# Tuning an antibody Fv against a Neisseriaceae HMA domain

A lysine, followed directly by a phenylalanine, sits on a strand of this target, an HMA domain-containing protein from Neisseriaceae. The starting antibody Fv gripped that strand with its heavy-chain loops and reached a neighbouring helix with its light chain. Nothing here was measured: both the structures and the outcomes came from a prediction model.

Target: MSQSKMTITGLSNKADADKVAENTASVVGVKFVNVNYEQGFAIITHGDDFDAEAFKAAVNNLGFTAA

Starting Fv: VH: QVQLVESGGGLIQPGGSLRLSCAASGFEVNKHRMSWVRQAPGKGLEWVSVIYRNGDTDYADSVKGRFTISRDNSKNTLYLQMNSLRAEDTAVYYCARLWAGGYSMRYWGQGTLVTVSS VL: QSALTQPPSASGSPGQSVTISCTGTSSDDDELHFISWYQQHPGKAPKLMIYENDERPSGVPDRFSGSKSGNTASLTVSGLQAEDEADYYCSSLKVLEIQVVFGGGTKLTVL

Predicted complex (target, then binder):
Amino acid sequence: MSQSKMTITGLSNKADADKVAENTASVVGVKFVNVNYEQGFAIITHGDDFDAEAFKAAVNNLGFTAA
Amino acid sequence: QVQLVESGGGLIQPGGSLRLSCAASGFEVNKHRMSWVRQAPGKGLEWVSVIYRNGDTDYADSVKGRFTISRDNSKNTLYLQMNSLRAEDTAVYYCARLWAGGYSMRYWGQGTLVTVSS
Amino acid sequence: QSALTQPPSASGSPGQSVTISCTGTSSDDDELHFISWYQQHPGKAPKLMIYENDERPSGVPDRFSGSKSGNTASLTVSGLQAEDEADYYCSSLKVLEIQVVFGGGTKLTVL
Repeated sequence: MSQSKMTITGLSNKADADKVAENTASVVGVKFVNVNYEQGFAIITHGDDFDAEAFKAAVNNLGFTAA
Repeated sequence: QVQLVESGGGLIQPGGSLRLSCAASGFEVNKHRMSWVRQAPGKGLEWVSVIYRNGDTDYADSVKGRFTISRDNSKNTLYLQMNSLRAEDTAVYYCARLWAGGYSMRYWGQGTLVTVSS
Repeated sequence: QSALTQPPSASGSPGQSVTISCTGTSSDDDELHFISWYQQHPGKAPKLMIYENDERPSGVPDRFSGSKSGNTASLTVSGLQAEDEADYYCSSLKVLEIQVVFGGGTKLTVL
């Protein structure tokens, strides 16, 4: 079991953070997602099959930018 | 509007099996991470299991190999199959829905009692 | 299976503030080990009061607040009311094994 950290820009409030966390939970390998809107990052708890590019695409589709 | 109702508890002998059900309304069970938590009489809370949106599962060490969490989307119901029951499995069993991507549990049922006694 | 230590009891008079501690959280800097707090009245299901150390779900009064410093989290109940008399549990996640853990609980008495 591993954790990854991703920078996310464009988050303005807790509602944006919750939106990202809920809409990325179905990405392959994802178990938990915690998003900090004030500092602009997500911490992803995931398995070895985590699809990081699918995660980034899901964030981008919501109108935010994942690096 | 979100509602969780557990059922299937009762009195069972050690070594027996029992299946708990958690009927959900106001949301689809396969679109949320769901969990079971138990509480022995007069004791604290103990996490039992989680099923993730993609169908993966994790279990507490105390029940691993004996309990199986599952769901049936056509019935909008979460299950806990409990095998090889022991006296220490006696508890009220709650189902819960996880919240906001994390492990916290926002919505809870009212629980069903399982008593394992010889 | 508790890695989180809470005092077994706490008390206060109506209108006072009470703080319940939770020690033994697994990480100083890891946001995924965020502490949750639950309230439980006798015979009822737990209710989520605080998640991610200090966030309140809608419907939880702002007199409930949470904080975390180092390996200790705190739940503070200000303006104590009779209905606040309940058991309170903290909770965390052990990430490596994916184990959700609860503290042993604190019985809050309103005098």

Numbering runs sequentially along each chain, not by an antibody scheme.

## The strand and the first light-chain loop

The first mutant combined heavy-chain Y52I with light-chain L32Q. The tyrosine had rested on target K31 and F32, the leucine on target Q3 and I43. It ranked far lower than the start. I52 kept only K31, Q32 grazed Q3, and heavy-chain R33 and D58 lost their bonds to K31. Reduced nonpolar contact may explain this, but either mutation could have been responsible.

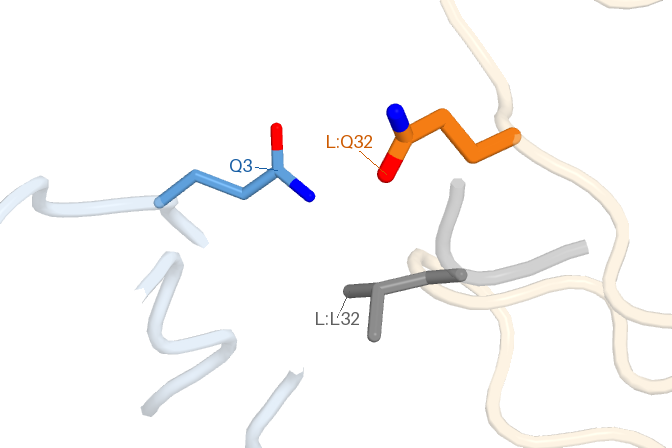
Light-chain L32Q near target Q3, with the old binder laid onto the new pose; old side chains are gray, new ones orange and target residues blue. These views use one predicted model apiece and draw its polar contacts as dashes; some don't hold up in repeat predictions, and the text doesn't count them.

Light-chain I35V trimmed a CDR-L1 residue that had no stable contact with the target. Predicted affinity rose, making this the running best. V35 made no contact either, though heavy-chain A100 settled against target D18 and light-chain L32 left Q3 and I43. The contacts offered no clear explanation.

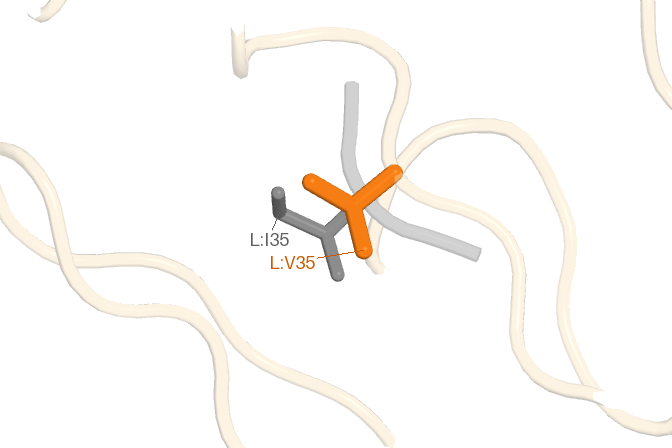
Light-chain I35V, with no target residue close enough to draw.

## The target's loop and helix

Heavy-chain R53T, N54D and Y103L came together. R53 had lain against target S26, N54 had no steady partner, and Y103 had touched target F32. This mutant ranked higher and became the running best. T53 hydrogen-bonded to the target backbone at A25 and D54 at G29, despite the like charge of target D49 nearby, while L103 stayed on F32. Short polar side chains plausibly suited this loop's exposed backbone, though no single mutation could be credited.

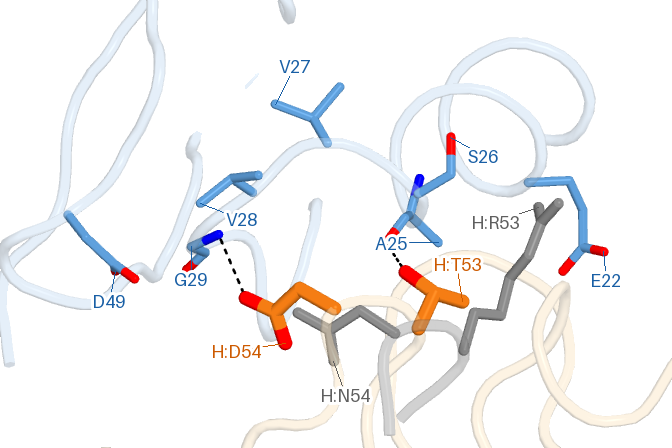
Heavy-chain R53T and N54D beside target E22, the A25–G29 stretch and D49.

Heavy-chain W99R replaced a CDR-H3 tryptophan lying across target D18 and E22. Predicted affinity fell sharply. R99 formed a salt bridge with D18 but also approached target K14, and light-chain Y51 lost its hold on D18. Repulsion and the displaced contact probably outweighed the new ion pair.

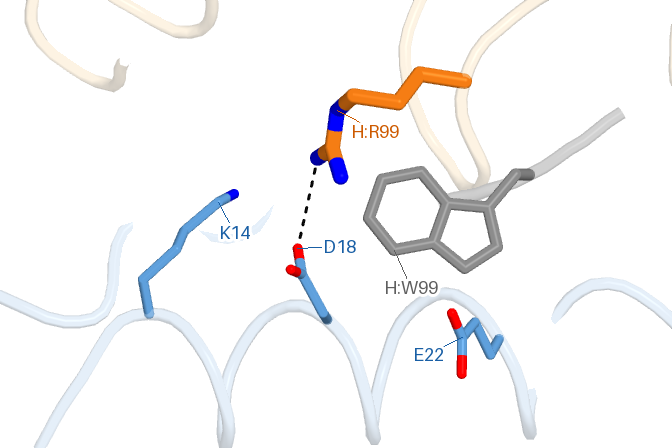
Heavy-chain W99R with target K14, D18 and E22.

## Around target K31 and F32

Heavy-chain D58F removed a salt bridge to target K31. By the model, the mutant was much less likely to bind. F58 lay against target M1 and K31, and heavy-chain D54 picked up a salt bridge to the lysine. Heavy-chain Y52 gained a hydrogen bond to the K31 backbone while R33 lost its own, so the ring may have fitted poorly with the arginine.

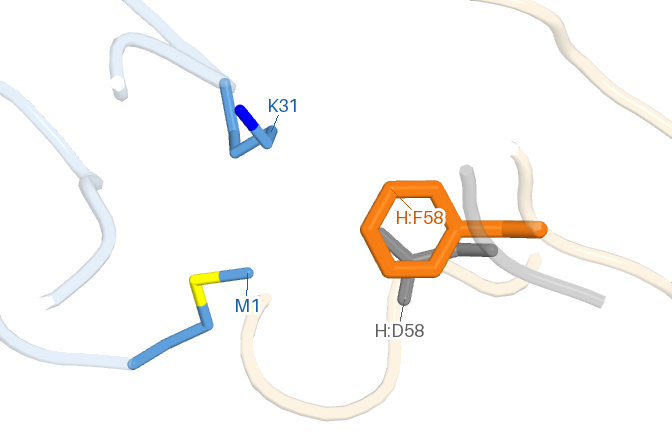
Heavy-chain D58F against target M1 and K31.

The next mutant joined heavy-chain Y52I to light-chain Y51H and E55Y. Y52 had touched target K31, Y51 had touched target K14 and hydrogen-bonded to D18, and E55 had rested on K14. It ranked far lower. The pose shifted: I52 stayed on K31, H51 and Y55 met K14, and the heavy-chain D54–G29 and D58–K31 bonds disappeared. The cost could not be assigned to one mutation.

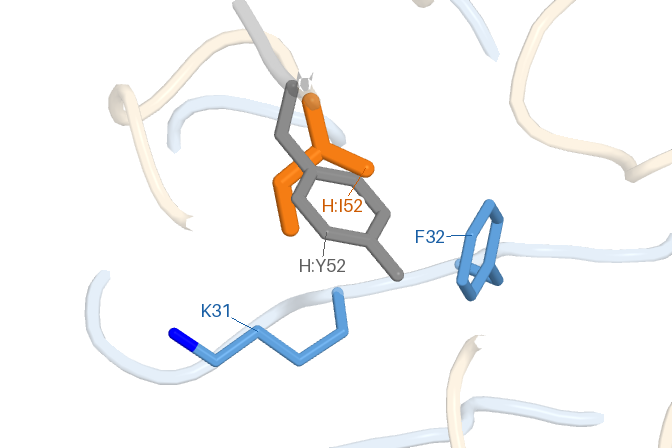
Heavy-chain Y52I near target K31 and F32, with the old binder laid onto the new pose.

Heavy-chain R33W exchanged the CDR-H1 arginine that hydrogen-bonded to the backbone of target K31. Predicted affinity decreased steeply, and the model could not place the antibody reliably. Perhaps the bulky ring could not make up for that bond in these surroundings.

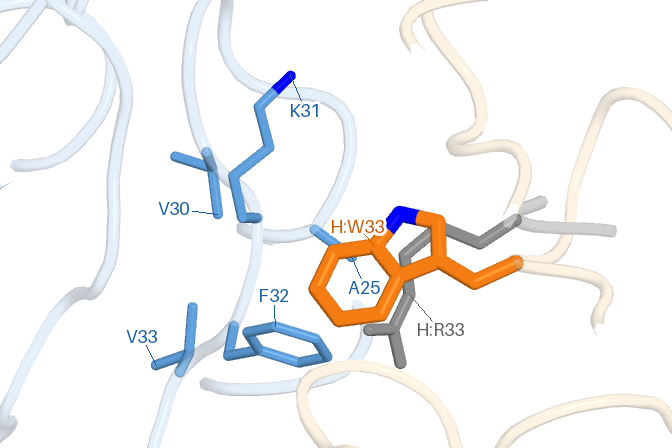
Heavy-chain R33W with target A25 and V30–V33.

Heavy-chain Y52E, D54G and D56E rewrote CDR-H2, where Y52 had touched target K31, D54 had bonded to the G29 backbone, and D56 had paired with K31's charge. The result ranked well below the running best. In a shifted pose, E52 moved onto F32, G54 lost contact and E56 only brushed the target. Giving up several anchors at once probably let the loop slide.

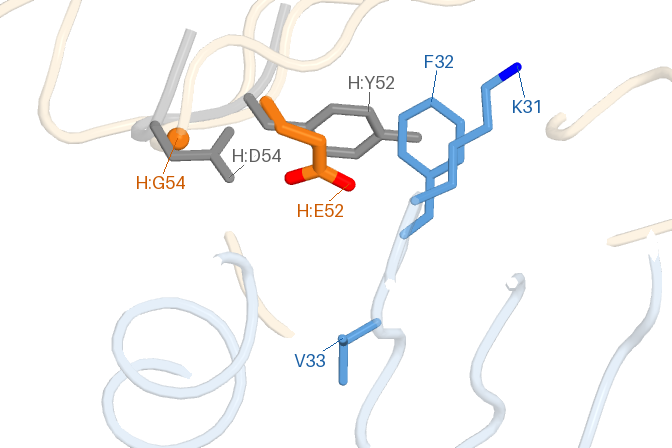
Heavy-chain Y52E and D54G near target K31–V33, with the old binder laid onto the new pose.

Heavy-chain R33W was then paired with heavy-chain G102A, replacing the arginine bonded to target K31 and a glycine with no stable contact. Predicted affinity fell a long way. W33 bonded to the target's A25 backbone and lay against A25, V30, K31 and F32, while A102 skimmed F32. Heavy-chain T53 lost its bond to A25, and W99 and A100 lost contacts with target E22. Broad contact from the tryptophan was apparently not enough here.

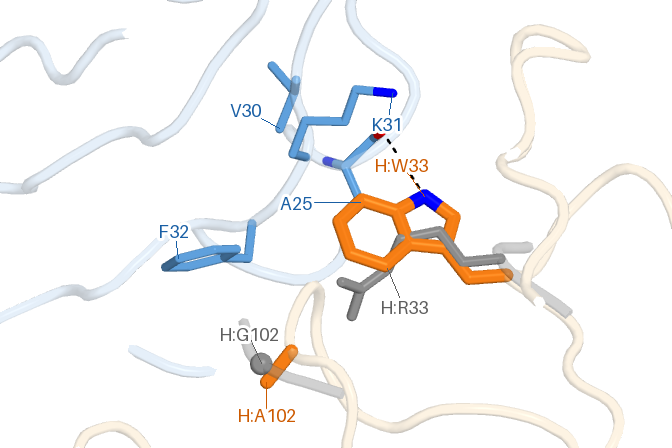
Heavy-chain R33W and G102A with target A25 and V30–F32.

Heavy-chain G102A on its own added a methyl group to that non-contacting glycine. Predicted affinity stayed about level, and the running best was kept. A102 again skimmed target F32, while heavy-chain H32 gained a hydrogen bond to target E22 and W99 left it. This pointed to R33W as the likelier liability in the preceding pair.

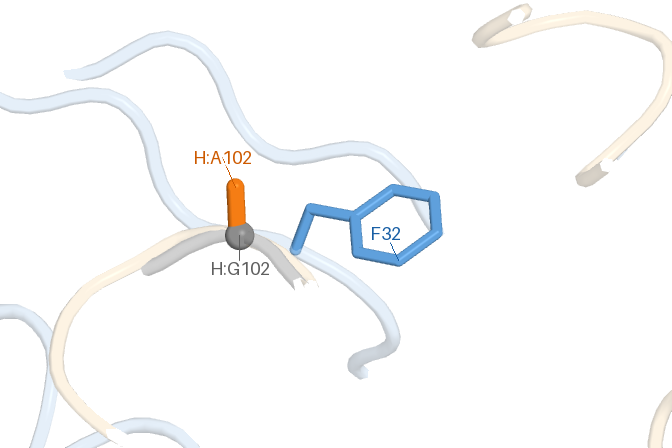
Heavy-chain G102A beside target F32.

Heavy-chain Y52K swapped out the ring resting on target K31. The mutant ranked far lower, with no trustworthy pose. Losing the flat aromatic surface probably hurt, and placing one lysine beside another may have added repulsion.

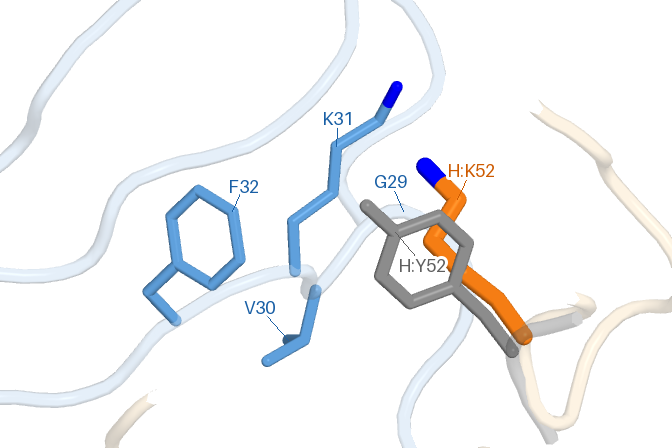
Heavy-chain Y52K, laid onto the earlier design's pose, near target G29–F32.

Heavy-chain R33W and D58F were next combined, removing both the arginine's bond to the target K31 backbone and the aspartate's salt bridge to its side chain. Predicted affinity increased, and this became the running best. W33 bonded to A25 and covered A25, V30, K31 and F32, while F58 lay on M1 and K31. Heavy-chain Y52 bonded to the K31 backbone, and D54 joined D56 in pairing with its charge.

Each mutation alone had ranked far lower, so the gain belonged to the pair. R33 and D58 may have balanced each other's charge, leaving one stranded whenever the other was replaced. Changing both would avoid that and enclose the lysine's hydrocarbon stem in aromatic rings.

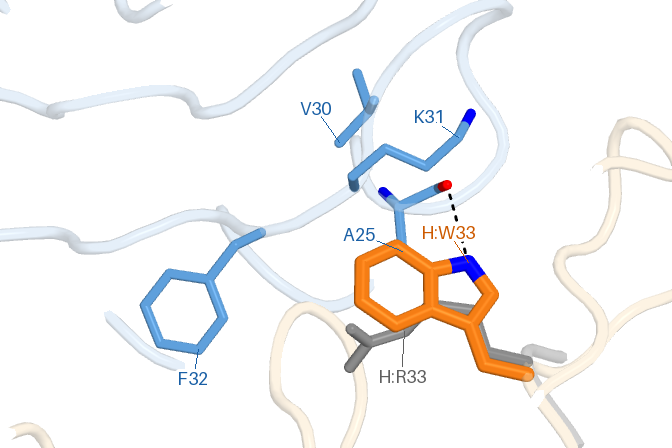
Heavy-chain R33W against target A25 and V30–F32.

## CDR-H2 and the light-chain contacts

Heavy-chain T53L came with light-chain F34Y. T53 now only grazed target A25 and S26, and F34 lay on target F32 and N34. The model judged this mutant much less likely to bind. L53 touched S26 and Y34 kept the old partners, but heavy-chain L103 and light-chain V95 lost F32. Either the added bulk or the new hydroxyl may have disturbed the nonpolar cluster there.

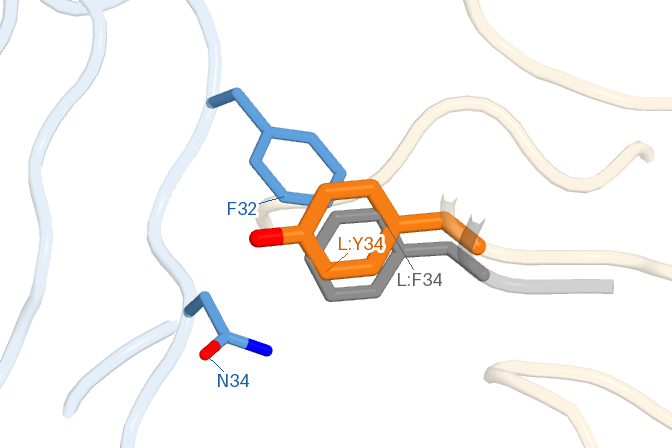
Light-chain F34Y with target F32 and N34.

Another mutant carried heavy-chain D54E and G101K with light-chain E55N. D54 had bridged target G29 and K31, G101 had made a backbone-to-backbone hydrogen bond with target V33, and E55 had touched target K14. Predicted affinity fell steeply, and no dependable pose emerged. A lysine could have crowded the backbone pairing, but the mutations were not separated.

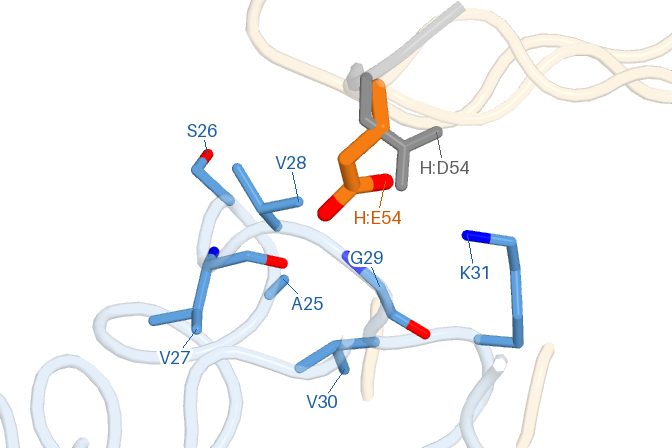
Heavy-chain D54E, laid onto the earlier design's pose, along target A25–K31.

Heavy-chain T53S and D54E were combined with light-chain L93F. T53 had brushed target A25 and S26, D54 had held G29 and K31, and L93 had rested on F32. This mutant ranked far lower and could not be placed with confidence. D54E was shared with the previous mutant, so glutamate may be too long here, though it was never tried alone.

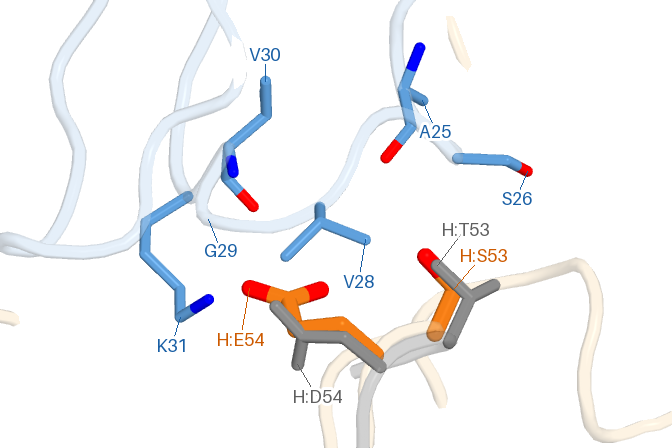
Heavy-chain D54E and T53S, laid onto the earlier design's pose, near target A25, S26 and V28–K31.

Heavy-chain Y52H shortened the residue that both lay along target K31 and hydrogen-bonded to its backbone. Predicted affinity decreased greatly, and the pose was uncertain. Histidine probably lacked the reach and surface of tyrosine.

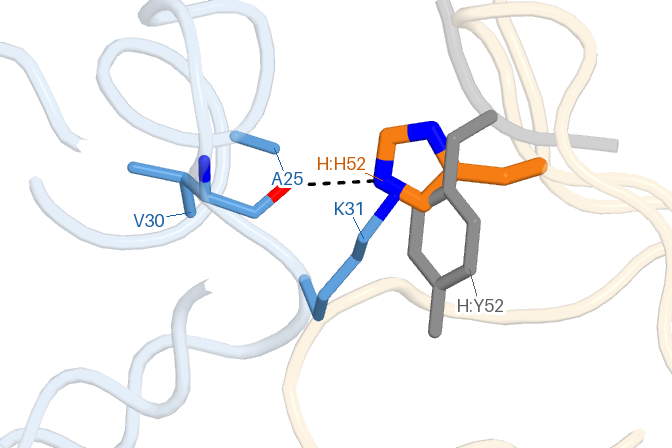
Heavy-chain Y52H near target A25, V30 and K31.

## What this target wants

The best design carried heavy-chain R33W, R53T, N54D, D58F and Y103L with light-chain I35V. It ranked far higher than the start, and its modelled interface was confident.

Final Fv: VH: QVQLVESGGGLIQPGGSLRLSCAASGFEVNKHWMSWVRQAPGKGLEWVSVIYTDGDTFYADSVKGRFTISRDNSKNTLYLQMNSLRAEDTAVYYCARLWAGGLSMRYWGQGTLVTVSS VL: QSALTQPPSASGSPGQSVTISCTGTSSDDDELHFVSWYQQHPGKAPKLMIYENDERPSGVPDRFSGSKSGNTASLTVSGLQAEDEADYYCSSLKVLEIQVVFGGGTKLTVL

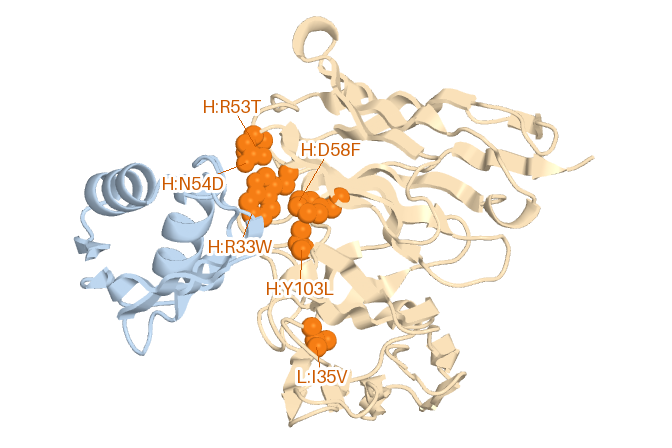
The final complex, with the target pale blue, the binder pale orange and side chains that differ from the start as orange spheres.

The predictions favored surrounding target K31 with aromatics at heavy-chain 33, 52 and 58, and meeting its charge with aspartates at 54 and 56. Tyrosine was preferred at 52, where every mutant with a replacement ranked far lower. W33 and F58 were favored only together.

Target F32 sat among nonpolar side chains: heavy-chain W33 and L103, and light-chain F34, L93 and V95. Heavy-chain G101 paired with the target V33 backbone, while light-chain Y51 and E52 held target D18 and K14.

The model's results argued against lysine at heavy-chain 52, arginine at heavy-chain 99, and changing heavy-chain 33 or 58 alone. More tentatively, they also disfavored lengthening heavy-chain D54 or disturbing the nonpolar contacts around target F32.